# A helical minibinder against an isopropylmalate dehydratase subunit

An arginine stands on a helix of our target, offering a positive charge beside a stretch of methionines and leucines. The protein is the small subunit of 3-isopropylmalate dehydratase from Dysosmobacter.

Target sequence: MKEHEKSRVWLFGDNVNTDLMSPGYTWNMEWSEAKKHILVNHPRFAPEVREGDIIVAGDNFGCGSSREAAPQNLLKLGVKAVVARSFARIFFRNSIALGLPVIVSRDAASILKDGDLVSLDIENDTFQKEDGMDIGMEPYSGELLDMIKSGGMMSRLKAMKEKGEI

The starting binder, 90 residues long: EESYFEKELKKFGLDDYEIAIVLKLWKAIDKLFDKDDNIDDEEDIKEFKKDLYEFLENIFESTDEKHKPKVKKIIKIFKDLIEAIIKYIR

Here is the predicted structure of the unmutated complex.
């Protein structure tokens, strides 16, 4: 059994929009430069984010215009998951399509602070602070869990093509 | 201009017909999400699912016979995903 790794929290507020996750002025930049401009409403996120970190936010994460690159950029930064009180529907769907776990939690943004260490286990529906305090999450259905575990809808379509099923 | 999803589907080796179907389904789902802002109870979910199924059936029925088996599998993925999403985030 592999050791459960703790994830570092980046706390955001409400209405974190797709412009913040995929600014238009970065679309022609190389990734090494573009990544510096993601979610700059938090002064330390872009320079300090590491593989395995999670975003915790309030209401309406991913609002604004549809931008497929928004969840893609978070994946490229190594963000393990986004936990928010609520999500814009199109952002949620695009995230699942690309295999970015997006999780509803009523209390996470009220409980957690920047730098907190947490464990998040979507297979067993557990979300806890380092000291064992339950934060809580809305459990995935089996269908949604299977989609995330497969790497998202895009990865599933790829696998089906490789197997000759489509 | 070619969307990110379209570029990725080409890399996976899907042909133009398969890609067109996936993109058509994707856009239809955007339209369904825009149509119904209040999916609060079981009757709302039932109505959303009815609209979804009618749209998916229309896509399937308009598909040429050669491609129907593959399109049916693609439709199944979209159907299952969208139903799971709406139950989760409503």
């Amino acid at each position: 059994m592999k050791e459960h790794e703790k994830s570092r929290v980046w706390l955001f507020g409400d209405n974190v929009n797709t412009d913040l996750m995929s600014p238009g002025y970065t679309w022609n930049m190389e990734w090494s430069e573009a990544k510096k401009h993601i979610l700059v409403n938090h002064p330390r996120f872009a320079p300090e984010v590491r593989e395995g970190d999670i975003i915790v936010a309030g209401d309406n994460f991913g609002c604004g215009s549809s931008r497929e690159a928004a969840p893609q950029n978070l994946l490229k930064l190594g963000v393990k998951a986004v936990v928010a009180r609520s999500f814009a529907r199109i952002f949620f769907r695009n995230s699942i399509a690309l295999g970015l776990p997006v999780i509803v939690s009523r209390d996470a943004a009220s409980i957690l602070k920047d730098g907190d260490l947490v464990s998040l286990d979507i297979e067993n529906d557990t979300f806890q602070k380092e000291d064992g305090m339950d934060i809580g999450m809305e459990p995935y259905s089996g269908e949604l869990l299977d989609m995330i575990k497969s790497g998202g809808m895009m990865s599933r379509l790829k696998a089906m093509k490789e197997k000759g099923e489509i | 201009e070619e969307s990110y999803f379209e570029k990725e589907l080409k890399k996976f080796g899907l042909d133009d017909y398969e890609i067109a179907i996936v993109l058509k389904l994707w856009k239809a789902i955007d339209k369904l999400f825009d149509k119904d802002d209040n999916i609060d109870d079981e009757e709302d979910i039932k109505e959303f699912k009815k609209d979804l199924y009618e749209f998916l059936e229309n896509i399937f029925e308009s598909t040429d016979e050669k491609h129907k088996p593959k399109v049916k599998k693609i439709i199944k993925i979209f159907k299952d995903l969208i139903e799971a999403i709406i139950k989760y985030i409503r």

All structures and outcomes here are computed, and none has been tested by experiment. Each variant is compared with the parent, the best design so far. Edited residues always belong to the binder, and the partners they touch belong to the target.

## Along the fourth helix

We begin with Glu8Gln/Ile77Val/Asp80Val. Glu8 grazes Met154, Ile77 rests on Met153, Arg156 and Met160, and Asp80 has no steady partner. The combination is predicted to be helpful and becomes the parent. Gln8 and Val77 keep the old contacts, while Val80 reaches Glu143, Leu144 and Met147. Replacing a carboxylate near this largely greasy patch plausibly helps, though no edit is tested alone.

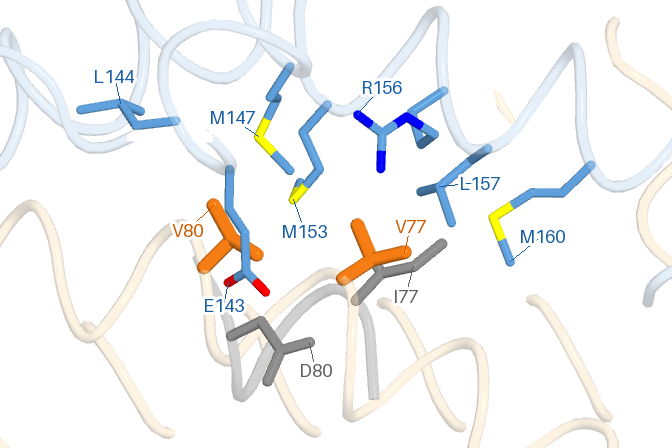
Ile77Val and Asp80Val near Leu144, Met147 and Met153, with old side chains gray, new ones orange and target residues blue. Dashes in these pictures mark polar contacts in a single prediction; the text goes by what most predictions agree on, which may be fewer bonds.

Next comes Leu9Met/Lys87Trp/Ile89Val. Leu9 lies against Met154, Lys87 brushes Pro139, and Ile89 touches Phe87, Arg89 and Phe92. The prediction is that this is harmful. Trp87 finds Phe92, Tyr140 and Leu144, but Met9 loosens and Val89 keeps only Arg89. The new ring may not repay the packing lost elsewhere.

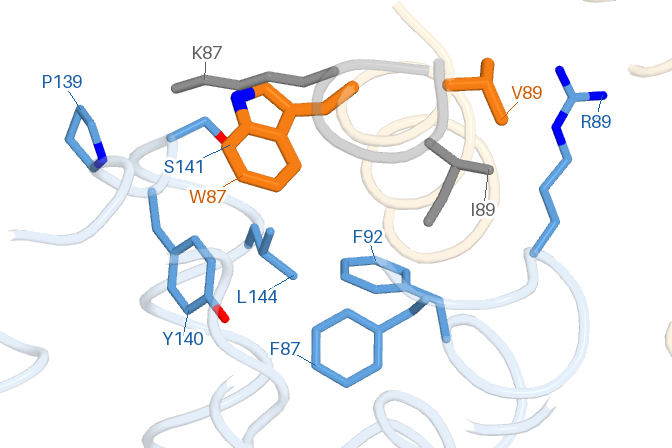
Lys87Trp and Ile89Val beside the target's Phe87, Arg89, Phe92 and Tyr140.

In Lys70Leu/Ile74Tyr, both original residues lean on Ile166, the target's C-terminus. The pair is predicted to be harmful. Both replacements keep that contact, and Tyr74 adds Leu157, which the binder's Val22 loses. Perhaps the ring displaces existing packing.

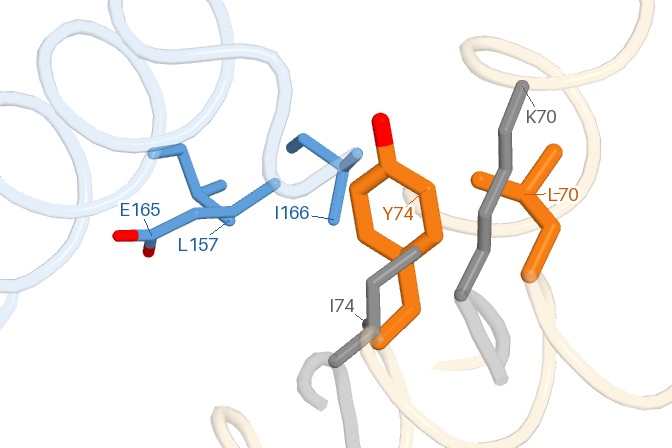
Lys70Leu and Ile74Tyr near Leu157, Glu165 and Ile166.

## Around the target's Arg93

Asp30Asn/Lys70Arg alters a salt bridge to Arg93 and the contact with Ile166. It comes out as harmful in the prediction. Arg70 still touches Ile166, while Asn30 offers Arg93 only a hydrogen bond. A neutral amide is probably a poorer partner for arginine, although Arg70 may share the blame.

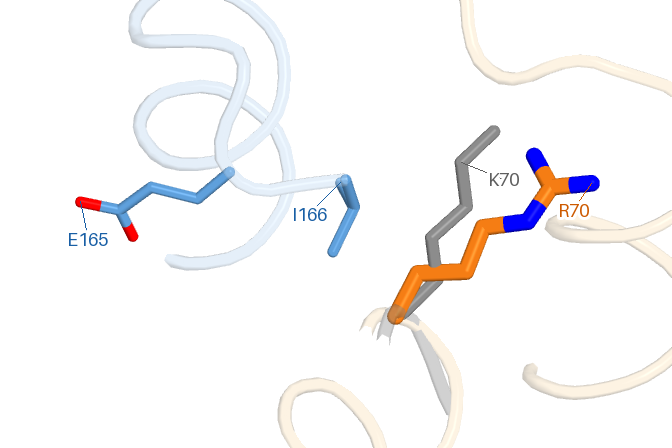
Lys70Arg near Glu165 and Ile166, with the old binder laid onto the new pose.

Now take Ile29Lys/Asp30Gly/Leu81Phe. All three original residues meet Arg93: Ile29 lightly, Asp30 through its charge, and Leu81 while also touching Ile96 and Met153. This is predicted to be severely harmful. Lys29 and Gly30 have no steady partners, and Phe81 sits against Met147 and Met153. Losing the salt bridge is a likely cost, and glycine may also weaken the helix.

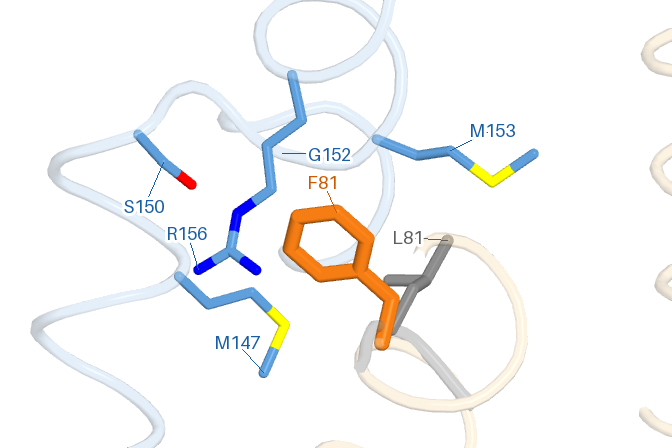
Leu81Phe near Met147, Met153 and Arg156, with the old binder superposed on the new pose.

Phe5Arg/Asp30Glu/Ile85Arg changes a ring lying on Ala97 and Met154, the Arg93 salt bridge, and an isoleucine against Phe92 and Arg93. The predicted effect is very harmful. No reliable binding arrangement emerges, so we cannot read new contacts. I suspect the arginines, which bring charge to hydrophobic positions, one of them beside Arg93.

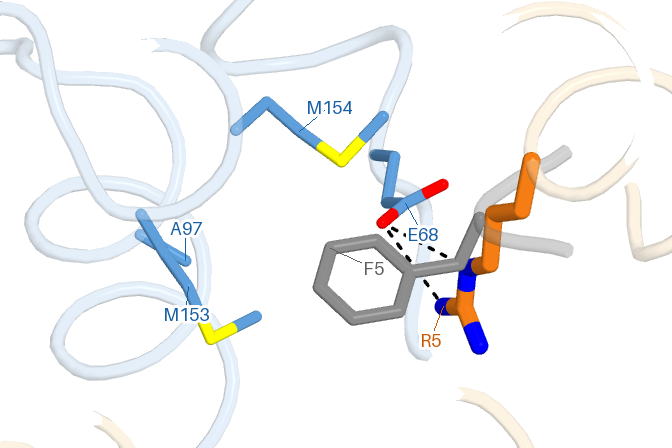
Phe5Arg with the target's Glu68, Ala97, Met153 and Met154.

## The first helix and the patch around Met147

With Tyr4Val/Phe12Ile we replace two aromatics. Tyr4 touches Glu68 and hydrogen-bonds to Gln72, while Phe12 covers Met154 and Lys158. The swap is predicted to be harmless, with no real gain, so the parent stays. Val4 keeps both neighbors despite losing the Gln72 hydrogen bond, and Ile12 adds Leu157. Neither position seems to need a ring.

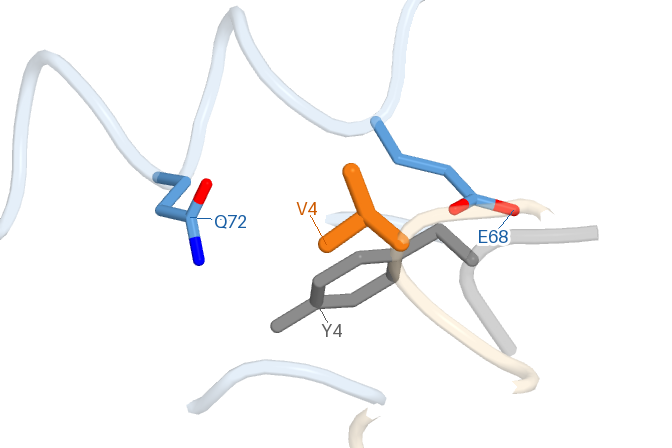
Tyr4Val beside Glu68 and Gln72.

In Phe12Leu/Phe55Ile/Ala84Ile, Phe12 starts on Met154 and Lys158, Phe55 has no steady target contact, and Ala84 touches Phe92 and Leu144. Here the prediction is harmless, and the parent is retained. Leu12 keeps its partners, while Ile84 extends to Ile96, Glu143 and Met147. The binder's Val80 and Ile85 each lose a contact, which may offset that reach.

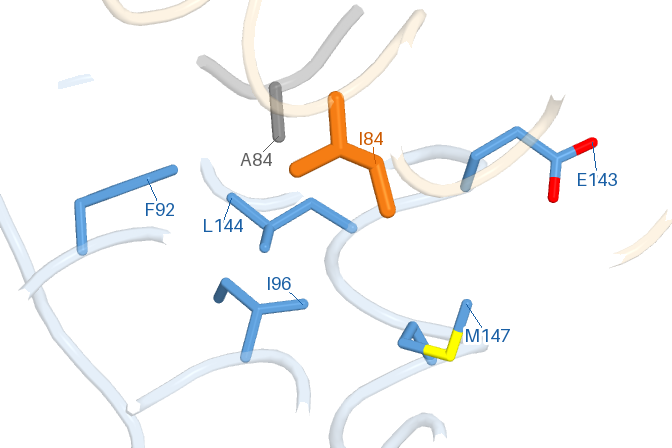
Ala84Ile among Phe92, Ile96, Glu143, Leu144 and Met147.

Phe5Glu/Val80Glu puts acids where Phe5 meets Ala97 and Met154 and where Val80 meets Glu143, Leu144 and Met147. These are predicted to be harmful. Glu5 ends up near the like charge of Glu68, and Glu80 loses steady contact. Both sites appear to prefer nonpolar side chains.

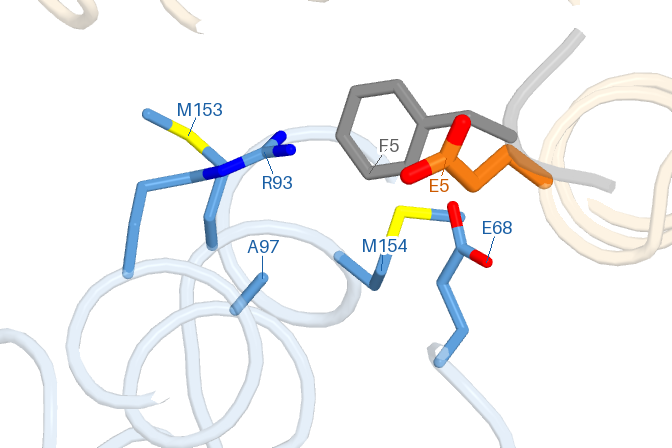
Phe5Glu near Glu68, Ala97 and Met154.

Phe5Met/Phe33Gly/Val80Ile revisits those two sites and also changes Phe33, which lies against Arg89. The set is predicted to be harmless, leaving the parent in place. Met5 holds Met154, Ile80 keeps the valine's partners, and Gly33 retains a backbone hydrogen bond to Arg89. Staying hydrophobic at 5 and 80 seems sufficient, and the ring at 33 looks dispensable.

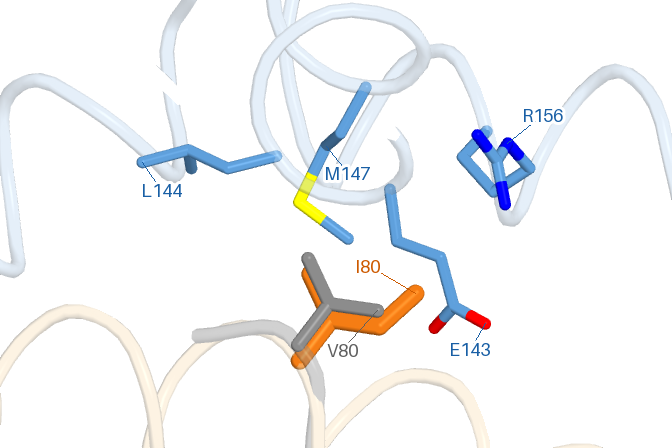
Val80Ile against Glu143, Leu144 and Met147.

## The second helix and its neighbors

Consider Asp30Trp/Leu81Glu, where Asp30 pairs with Arg93 and Leu81 contacts Arg93, Ile96 and Met153. The change is predicted to be harmful. Trp30 lies on Ile90, and Glu81 takes over the salt bridge but leaves Ile96. The bridge may not be worth having if it places an acid against Met147 and Met153.

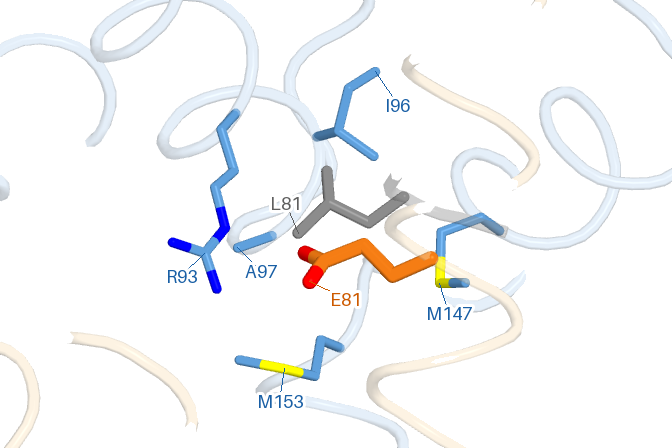
Leu81Glu among Arg93, Ile96, Met147 and Met153.

In Leu14Phe/Glu18Ala/Asp30Ser, Leu14 rests on Lys161, Glu18 forms a salt bridge with that lysine, and Asp30 forms one with Arg93. Harmful is the predicted verdict. Phe14 gains Leu157 and Ile166, but Ala18 has no steady partner and Ser30 only hydrogen-bonds to Arg93. Extra packing apparently cannot replace the charge pairs.

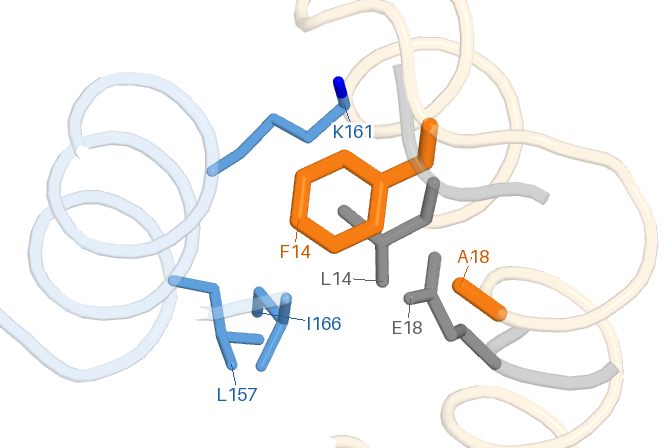
Leu14Phe and Glu18Ala near Leu157, Lys161 and Ile166.

## Met154 and the surface around Phe92

Now we have Phe5Trp/Leu9Asn/Tyr88Asp. Phe5 and Leu9 share Met154, with Phe5 also on Ala97. Tyr88 spans Phe92, Val104, Glu138, Tyr140 and Leu144 and hydrogen-bonds to the backbone of Pro139. Together the edits are predicted to be highly harmful. Trp5 adds Glu68 and Leu98, but Asn9 hardly reaches Met154 and Asp88 keeps only Phe92. Losing the tyrosine's broad footprint is the likeliest cause, though it is not isolated.

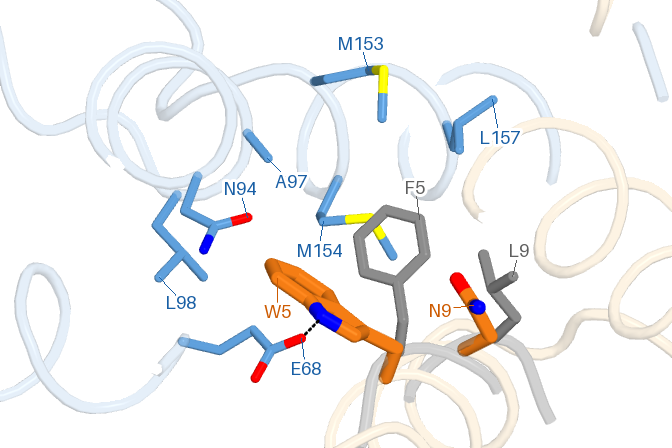
Phe5Trp and Leu9Asn near Glu68, Ala97, Leu98 and Met154.

Asp30Glu/Ile89Val lengthens the acid facing Arg93 and trims the isoleucine on Phe87, Arg89 and Phe92. This pair is predicted to be harmless, and the parent stands. Glu30 preserves the salt bridge, while Val89 keeps Arg89 and Phe92. That suggests the earlier harmful variants containing these edits suffered mainly from their other changes.

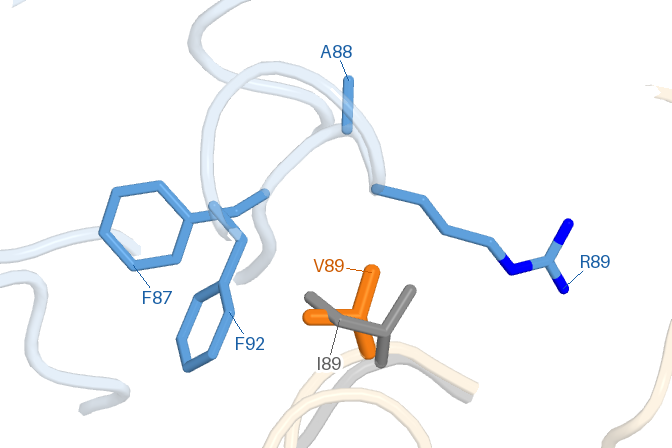
Ile89Val beside the target's Phe87, Arg89 and Phe92.

Phe33Ile/Ala84Ile replaces the ring on Arg89 and the methyl group on Phe92 and Leu144. The prediction calls it helpful, and it becomes the parent. Ile33 touches Arg89, Ile90 and Arg93, and Ile84 again adds Ile96, Glu143 and Met147. Broader nonpolar packing is a reasonable explanation. However, Ala84Ile brought no net gain with different companions, so neither edit earns the credit alone.

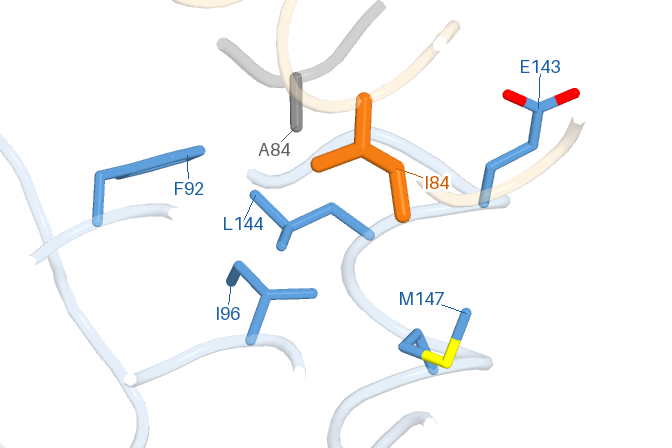
Ala84Ile with Phe92, Ile96, Leu144 and Met147 around it.

## The whole interface

The best design carries Glu8Gln/Phe33Ile/Ile77Val/Asp80Val/Ala84Ile. It is predicted to improve on the start, and its interface is modelled with confidence.

Its sequence: EESYFEKQLKKFGLDDYEIAIVLKLWKAIDKLIDKDDNIDDEEDIKEFKKDLYEFLENIFESTDEKHKPKVKKIIKVFKVLIEIIIKYIR

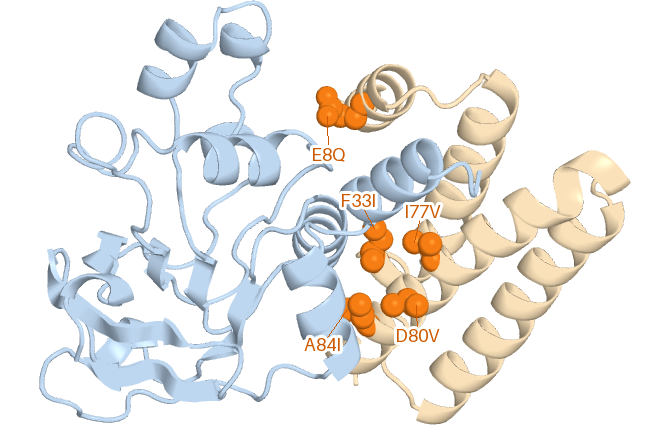
The final complex, with the target pale blue, the binder pale orange and side chains that differ from the start as orange spheres.

So what does this target want? The predictions favor an acid at binder position 30, aspartate or glutamate, facing the target's Arg93. Every variant without one fares worse, though each carries other edits. More tentatively, they favor keeping the binder's Glu18 opposite Lys161.

Around those charges, they favor hydrophobic side chains: phenylalanine or methionine at 5 and leucine at 9 against Met154, isoleucine at 33 near Ile90, valine or isoleucine at 80 by Met147, and leucine at 81 with isoleucines at 84 and 85 across Phe92, Arg93 and Ile96. The binder's Tyr88 looks worth keeping on Phe92 and Val104. Its Trp26, never edited, lies over Arg93, Asn94, Ala97 and Met153. Positions 4 and 12 tolerate smaller nonpolar residues.

The predictions argue against charges at binder positions 5, 80, 81, 85 and 88, and against assuming that a bigger ring will help simply because it touches more of the target.